Scientist: The target is a GCN5-related N-acetyl-transferase from Agrococcus jejuensis: MRSHPSPPDGTTDAADSRQPLVSRRAPPYPGCMSESPEVEIVDAAEQGRFELRVGGELVSFVDYADHDGRRAFPHTQTYPEFGGRGYGTQVVRAALDEAVAAGRSVVPSCPFVRAVVQQHPAEYGALVA

The starting design is a 93-residue minibinder: QLNITKEELDELVQSLVASIVIAAEDGDEKMIEAVKKLFVLVFKQLSKEDQKEFIRLTRKHKNALPYEEYKYDPNFIKALKTLQEVIEELEKQ

Here is the predicted structure of the unmutated complex.
């Protein structure tokens, strides 16, 4: 899985790997550190997204945008080589857990985020009210 | 047979639909297949009247998903195709 190559020729993936998220990210979200010891989830505020990284490699993310005092989550991505391992759910839950802790109102625009909220109404239902 | 209100049936269908969306977005093919089987198992425990409502609700929740905004996301399209397959299977029962 981590055979995703170091980009020898400045390939698109190498350019994305240079994102300051690895070097200047907000601290890992505390709840996520206790769930997977090799997984790091950070709030990449400069990119407007929560990122999940495994061994420094970007695996999954959830974008956010703040409008009118509410946080929208319009897009998620888990790269296909990392599929089927629950990483997308982990990063989305980390973003929702942060929203709970911060007392945020949420717009679950993305169908995936909406589905996660729907599966955990006791934890996240108040965010969407 | 399940003794279930219309509201409880709607919540159950919404949860099953959400499970397909999550499994597709996670790329979890084993979970997709498990949830497809679960739709059928739940359906078979319902009265004939509730079976009709279950199909109607599955279609309602599928059609409420934001196709125009997310139609180029292959995992989202996989979820929609999976739900259509479920509906067709339930209609054969």
């Amino acid at each position: 899985m981590r055979s995703h190559p170091s980009p020898p020729d400045g390939t698109t993936d190498a350019a994305d790997s240079r994102q300051p998220l690895v070097s200047r990210r907000a601290p890992p979200y505390p709840g996520c550190m206790s769930e997977s010891p090799e997984v790091e989830i950070v709030d990449a505020a400069e990119q407007g997204r929560f990122e999940l990284r495994v061994g420094g490699e970007l695996v999954s993310f959830v974008d956010y945008a703040d409008h009118d005092g509410r946080r929208a989550f319009p897009h998620t991505q888990t790269y296909p080589e990392f599929g089927g391992r629950g990483y997308g759910t982990q990063v989305v839950r980390a973003a929702l857990d942060e929203a709970v802790a911060a007392g945020r109102s949420v717009v679950p625009s993305c169908p995936f985020v909406r589905a996660v909220v729907q599966q955990h109404p006791a934890e996240y239902g108040a965010l969407v009210a | 047979q399940l003794n279930i209100t219309k509201e409880e049936l709607d919540e159950l269908v919404q949860s099953l639909v959400a499970s397909i969306v999550i499994a597709a977005e996670d790329g979890d093919e084993k979970m997709i297949e498990a949830v497809k089987k679960l739709f059928v198992l739940v359906f078979k425990q319902l009265s004939k009247e509730d079976q009709k409502e279950f199909i109607r609700l599955t279609r309602k929740h599928k059609n409420a998903l934001p196709y125009e905004e997310y139609k180029y996301d292959p995992n989202f399209i996989k979820a929609l195709k999976t739900l259509q397959e479920v509906i067709e299977e339930l209609e054969k029962q």

How does it sit?

Colleague: Its first helix lies along the target helix carrying P111, F112, A115, V116, Q118 and Q119, and binder D26 hydrogen-bonds to target G84 and T89. Binder P66, Y70 and F76 gather around target P111. All structures and binding effects here are predictions, with no binder made or tested.

Scientist: Take Y to F at position 70. Is predicted binding stronger or weaker?

Colleague: Much weaker. Binder Y70, in a loop, hydrogen-bonds to the backbone of target P74 and touches P74, S109, C110 and P111. Phenylalanine keeps only C110 and P111, which suggests the hydroxyl anchors the ring.

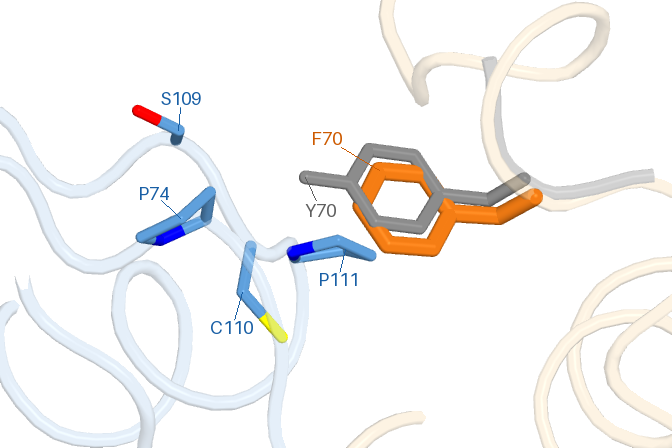
Y to F at position 70 near target P74, S109, C110 and P111, with the old side chain gray, the new one orange and target residues blue. Only one of the repeated predictions is pictured each time, with dashes for its possible hydrogen bonds; only those that persist from model to model count as bonds in the text.

Scientist: Does A to Y at position 18 leave affinity intact?

Colleague: No, predicted affinity drops. The alanine, in the first helix, nestles against target A115 and Q119. Tyrosine keeps A115 but trades Q119 for R114 and Q118, perhaps because the ring must swing aside to fit.

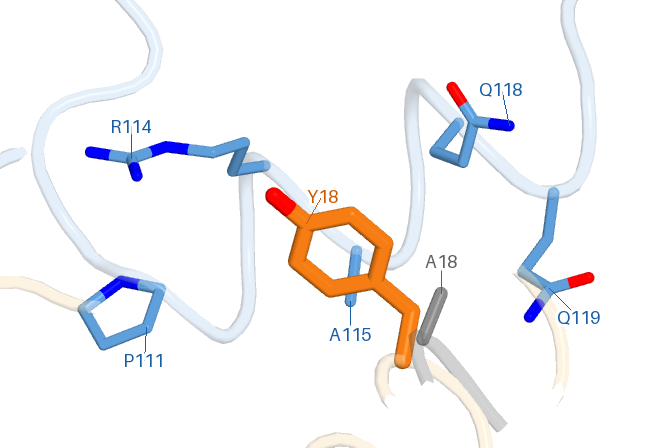
A to Y at position 18, with target R114, A115, Q118 and Q119.

Scientist: Would E to T at position 25 make a stronger or weaker candidate?

Colleague: Neither; the mutant is predicted to be about equivalent. Both side chains rest against target F112 from the first helix, so the charge seems dispensable here.

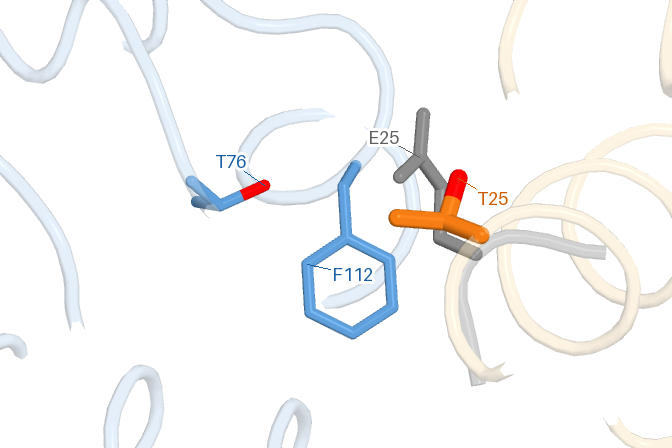
E to T at position 25, with target T76 and F112.

Scientist: Can A to R at position 18 be regarded as beneficial?

Colleague: No, it is predicted to be very detrimental. The mutant has no reliable placement on the target. A long, charged side chain probably cannot fit where alanine meets target A115 and Q119.

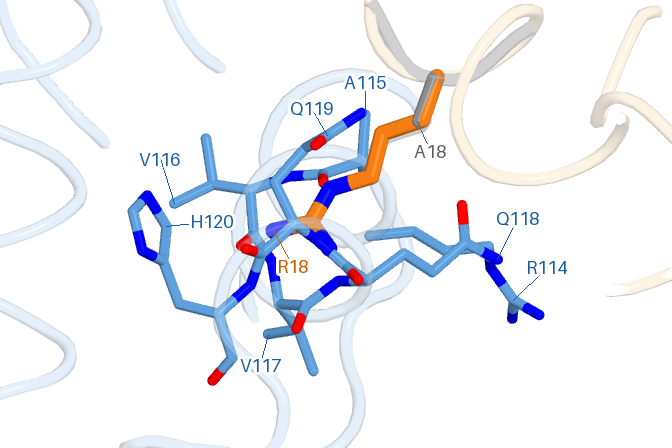
A to R at position 18, laid onto the earlier pose beside target R114 through H120.

Scientist: Can I order Y to K at position 70 without worrying about losing binding?

Colleague: No, expect a large drop, with no dependable bound arrangement. Lysine can donate hydrogen bonds, but its flexible chain is presumably a poor replacement for a flat ring against target P74 and P111.

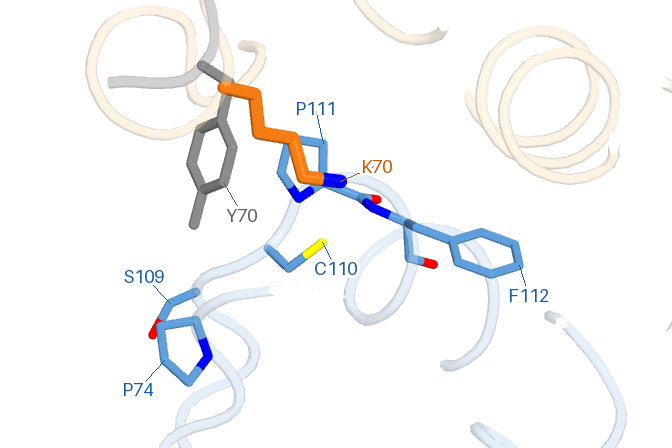
Y to K at position 70, laid onto the earlier pose beside target P74 and S109 through F112.

Scientist: Does Q to S at position 14 improve or worsen binding?

Colleague: It worsens predicted binding. Binder Q14, in the first helix, leans against target Q118. Serine makes no lasting contact, probably being too short to reach.

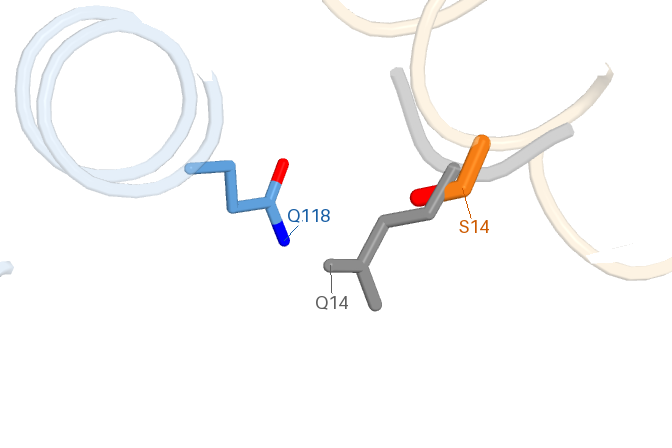
Q to S at position 14, with target Q118.

Scientist: Stronger or weaker for Y to E at position 70?

Colleague: Far weaker in the prediction, and its placement is uncertain. Glutamate lacks the ring and normally cannot donate a hydrogen bond to target P74's backbone. Together, the substitutions here suggest that both ring and hydroxyl matter.

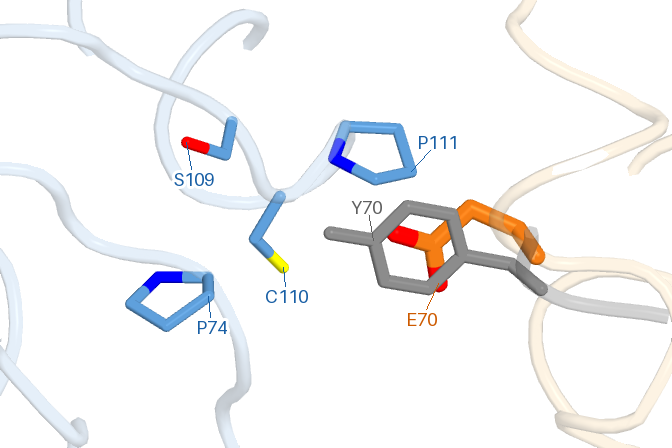
Y to E at position 70, with target P74, S109, C110 and P111.

Scientist: Is affinity preserved with A to L at position 18?

Colleague: No, predicted affinity falls sharply, and no convincing complex emerges. Leucine is nonpolar like alanine, so crowding against target A115 and Q119 is the likely problem. Size alone doesn't explain the severity, though, since the larger tyrosine costs less.

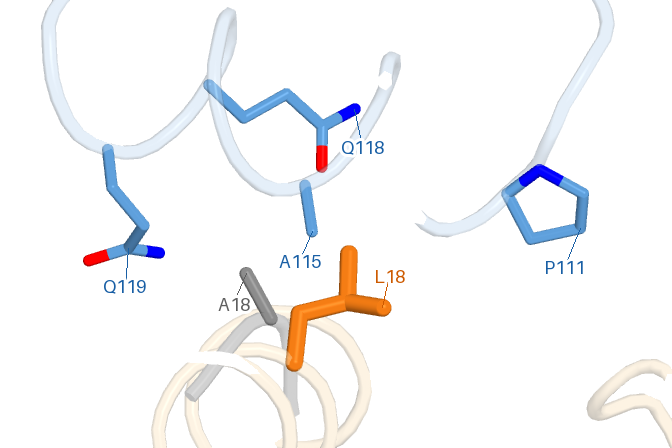
A to L at position 18, with target P111, A115, Q118 and Q119.

Scientist: Is S to N at position 15 a stronger or weaker candidate?

Colleague: Neither; predicted binding is similar. Binder S15, in the first helix, hydrogen-bonds to target Q119 through both backbone and side chain. Asparagine retains only the backbone bond, so the other appears expendable.

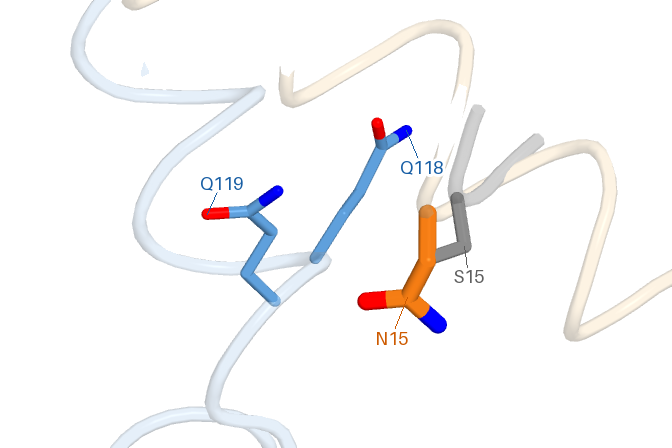
S to N at position 15, with target Q118 and Q119.

Scientist: Does I to T at position 22 benefit engagement of the target?

Colleague: No, it is predicted to be detrimental. The isoleucine, in the first helix, contacts target F112, A115, V116 and Q119. Threonine keeps these and adds a hydrogen bond to Q119, but binder S15 and A18 lose their contacts with that residue. The new bond apparently cannot make up for those losses and the smaller nonpolar surface.

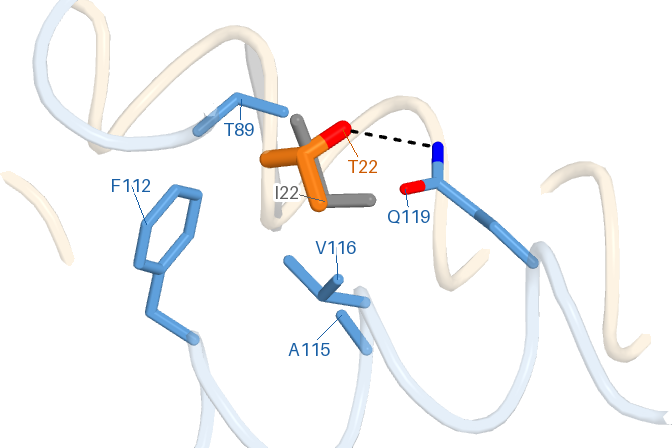
I to T at position 22, with target F112, A115, V116 and Q119.

Scientist: Could I order V to N at position 21 and keep binding?

Colleague: No, binding is expected to fall steeply, with no trustworthy pose. The valine, in the first helix, covers target P111 and A115. An amide there would probably give up water without finding hydrogen-bond partners.

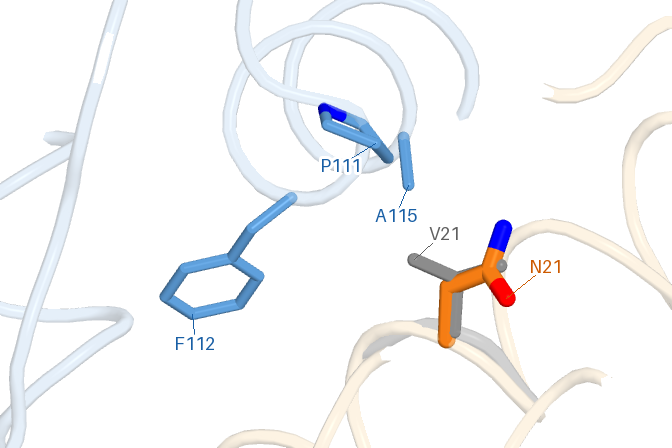
V to N at position 21, laid onto the earlier pose beside target P111, F112 and A115.

Scientist: Does V to I at position 21 help or hurt binding?

Colleague: It helps predicted binding, and this mutant becomes the current lead. Isoleucine touches the same target P111 and A115, plausibly filling the space better with its extra carbon. Elsewhere, binder D26 gains a hydrogen bond to target G88's backbone, while binder Q14 loses touch with target Q118.

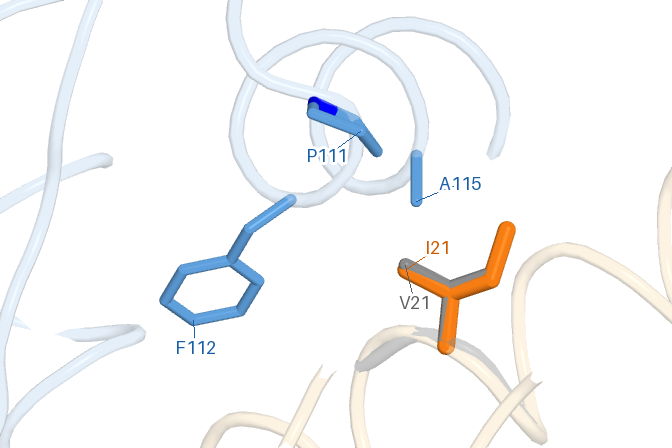
V to I at position 21, with target P111, F112 and A115.

Scientist: On that lead, is N to D at position 75 stronger or weaker?

Colleague: Stronger, by prediction, so the current lead now carries I21 and D75. The asparagine, in the fourth helix, has no persistent target contact. Aspartate touches target G83 and hydrogen-bonds to G84's backbone, as suits a carboxylate.

The pose also shifts. Binder E25 gains hydrogen bonds to target T78 and R85, I21 moves from target P111 to F112, I22 leaves F112, and D26 loses its backbone bond to G84. The benefit may therefore extend beyond aspartate's own contacts.

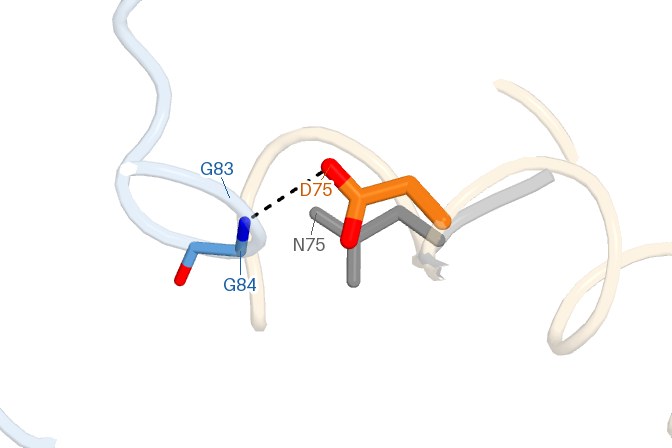
N to D at position 75 near target G83 and G84, with the old binder laid onto the new pose.

Scientist: Does affinity survive A to S at position 18?

Colleague: Yes, predicted affinity is about level with the current lead, which keeps alanine. Serine preserves the contacts with target A115 and Q119, supporting the idea that this position needs something small.

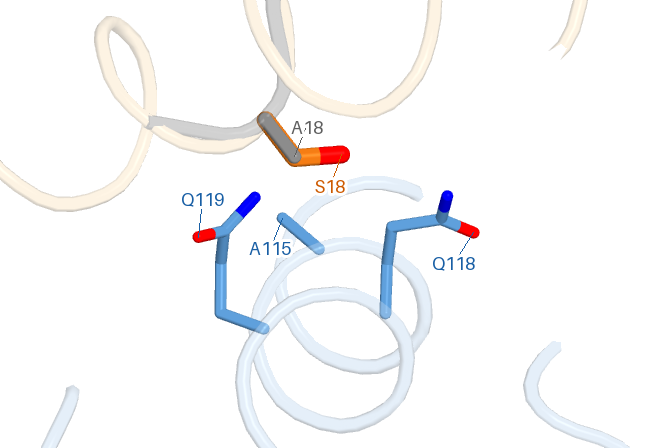
A to S at position 18, with target A115, Q118 and Q119.

Scientist: Would E to K at position 25 give a stronger or weaker candidate?

Colleague: Weaker, the prediction suggests. In the current lead, binder E25 hydrogen-bonds to target T78 and the backbone of R85, G86 and G88, and touches F112. Lysine keeps F112 but exchanges those bonds for one to target T76's backbone. The pose shifts, and binder E69 loses target H75. Some earlier contacts return, but apparently too little is gained to replace glutamate's network.

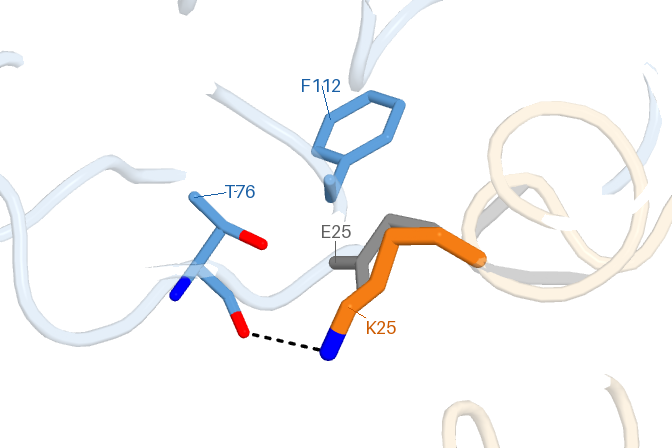
E to K at position 25 near target T76 and F112, with the old binder laid onto the new pose.

Scientist: Is I to K at position 22 beneficial?

Colleague: No, it is predicted to be severely detrimental, leaving no credible docked arrangement. Isoleucine sits against target A115, V116 and Q119, and putting a charge on that largely nonpolar patch is probably costly.

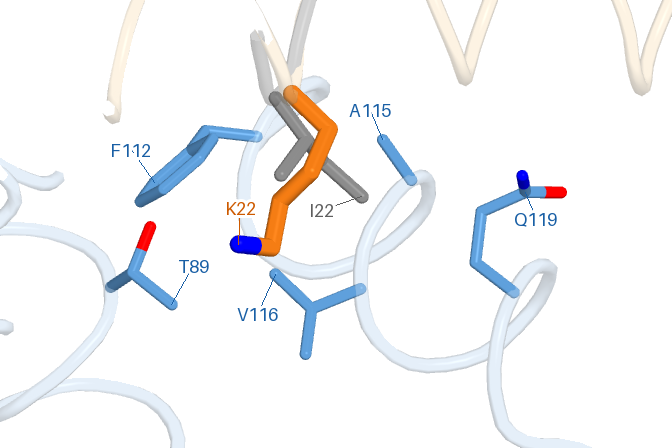
I to K at position 22, laid onto the earlier pose beside target F112, A115, V116 and Q119.

Scientist: Can I order E to Y at position 25 without risking binding?

Colleague: Yes, binding is predicted to improve, and Y25 joins I21 and D75 in the current lead. Tyrosine gives up glutamate's hydrogen bonds and lies against target C110 and F112. As the pose shifts, binder I21 returns from target F112 to P111, I22 regains F112, and D26 recovers its backbone bond to G84. Binder Q14 and E69 lose hydrogen bonds. Lysine restores some of the same contacts, so the ring's broad nonpolar face plausibly makes the difference.

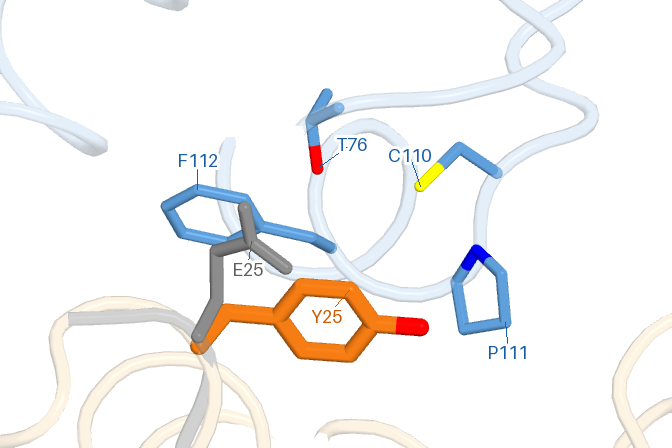
E to Y at position 25 near target C110, P111 and F112, with the old binder laid onto the new pose.

Scientist: Does F to L at position 76 improve or worsen binding?

Colleague: Neither; it looks neutral in the prediction, and the current lead keeps phenylalanine. Both side chains reach target P111 from the fourth helix, so aromaticity seems unnecessary there.

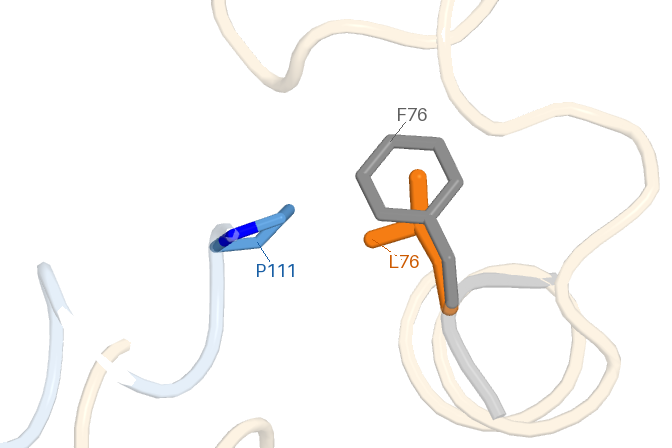
F to L at position 76, with target P111.

Scientist: Which design comes out best overall?

Colleague: The one combining V to I at position 21, E to Y at position 25 and N to D at position 75. It is predicted to bind far better than the start, with a confidently modelled interface: QLNITKEELDELVQSLVASIIIAAYDGDEKMIEAVKKLFVLVFKQLSKEDQKEFIRLTRKHKNALPYEEYKYDPDFIKALKTLQEVIEELEKQ

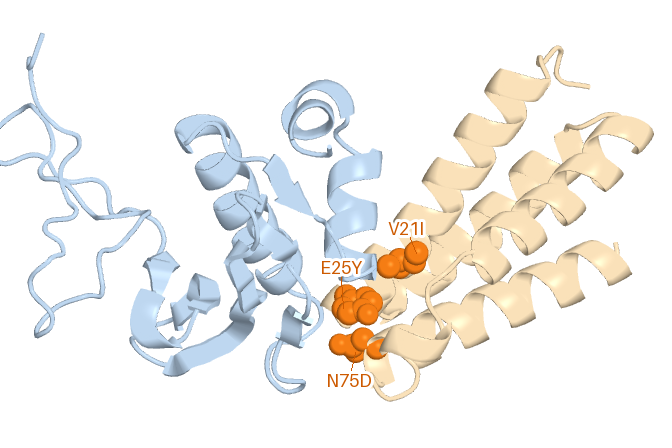
The final complex, with the target pale blue, the binder pale orange and side chains differing from the start as orange spheres.

Scientist: So what does this target want from a binder?

Colleague: The predictions favor nonpolar cover over target C110, P111, F112, A115 and V116, supplied by isoleucines at binder positions 21 and 22 and tyrosine's ring at 25. Position 18 should stay small, alanine or serine. Position 70 wants tyrosine, whose ring and hydroxyl engage target P74 and S109 through P111.

Around that core, binder S15 and S19 hydrogen-bond to target Q119, and D26 and G27 to the stretch from target G84 to T89. Aspartate is favored at 75, although it has no steady contact in the final complex, so its role remains uncertain. Position 15 tolerates asparagine, and 76 leucine.

The predictions argue against bulk at 18, polar or charged side chains at 21 and 22, lysine at 25, shortening Q14 to serine, and replacing Y70, even with phenylalanine.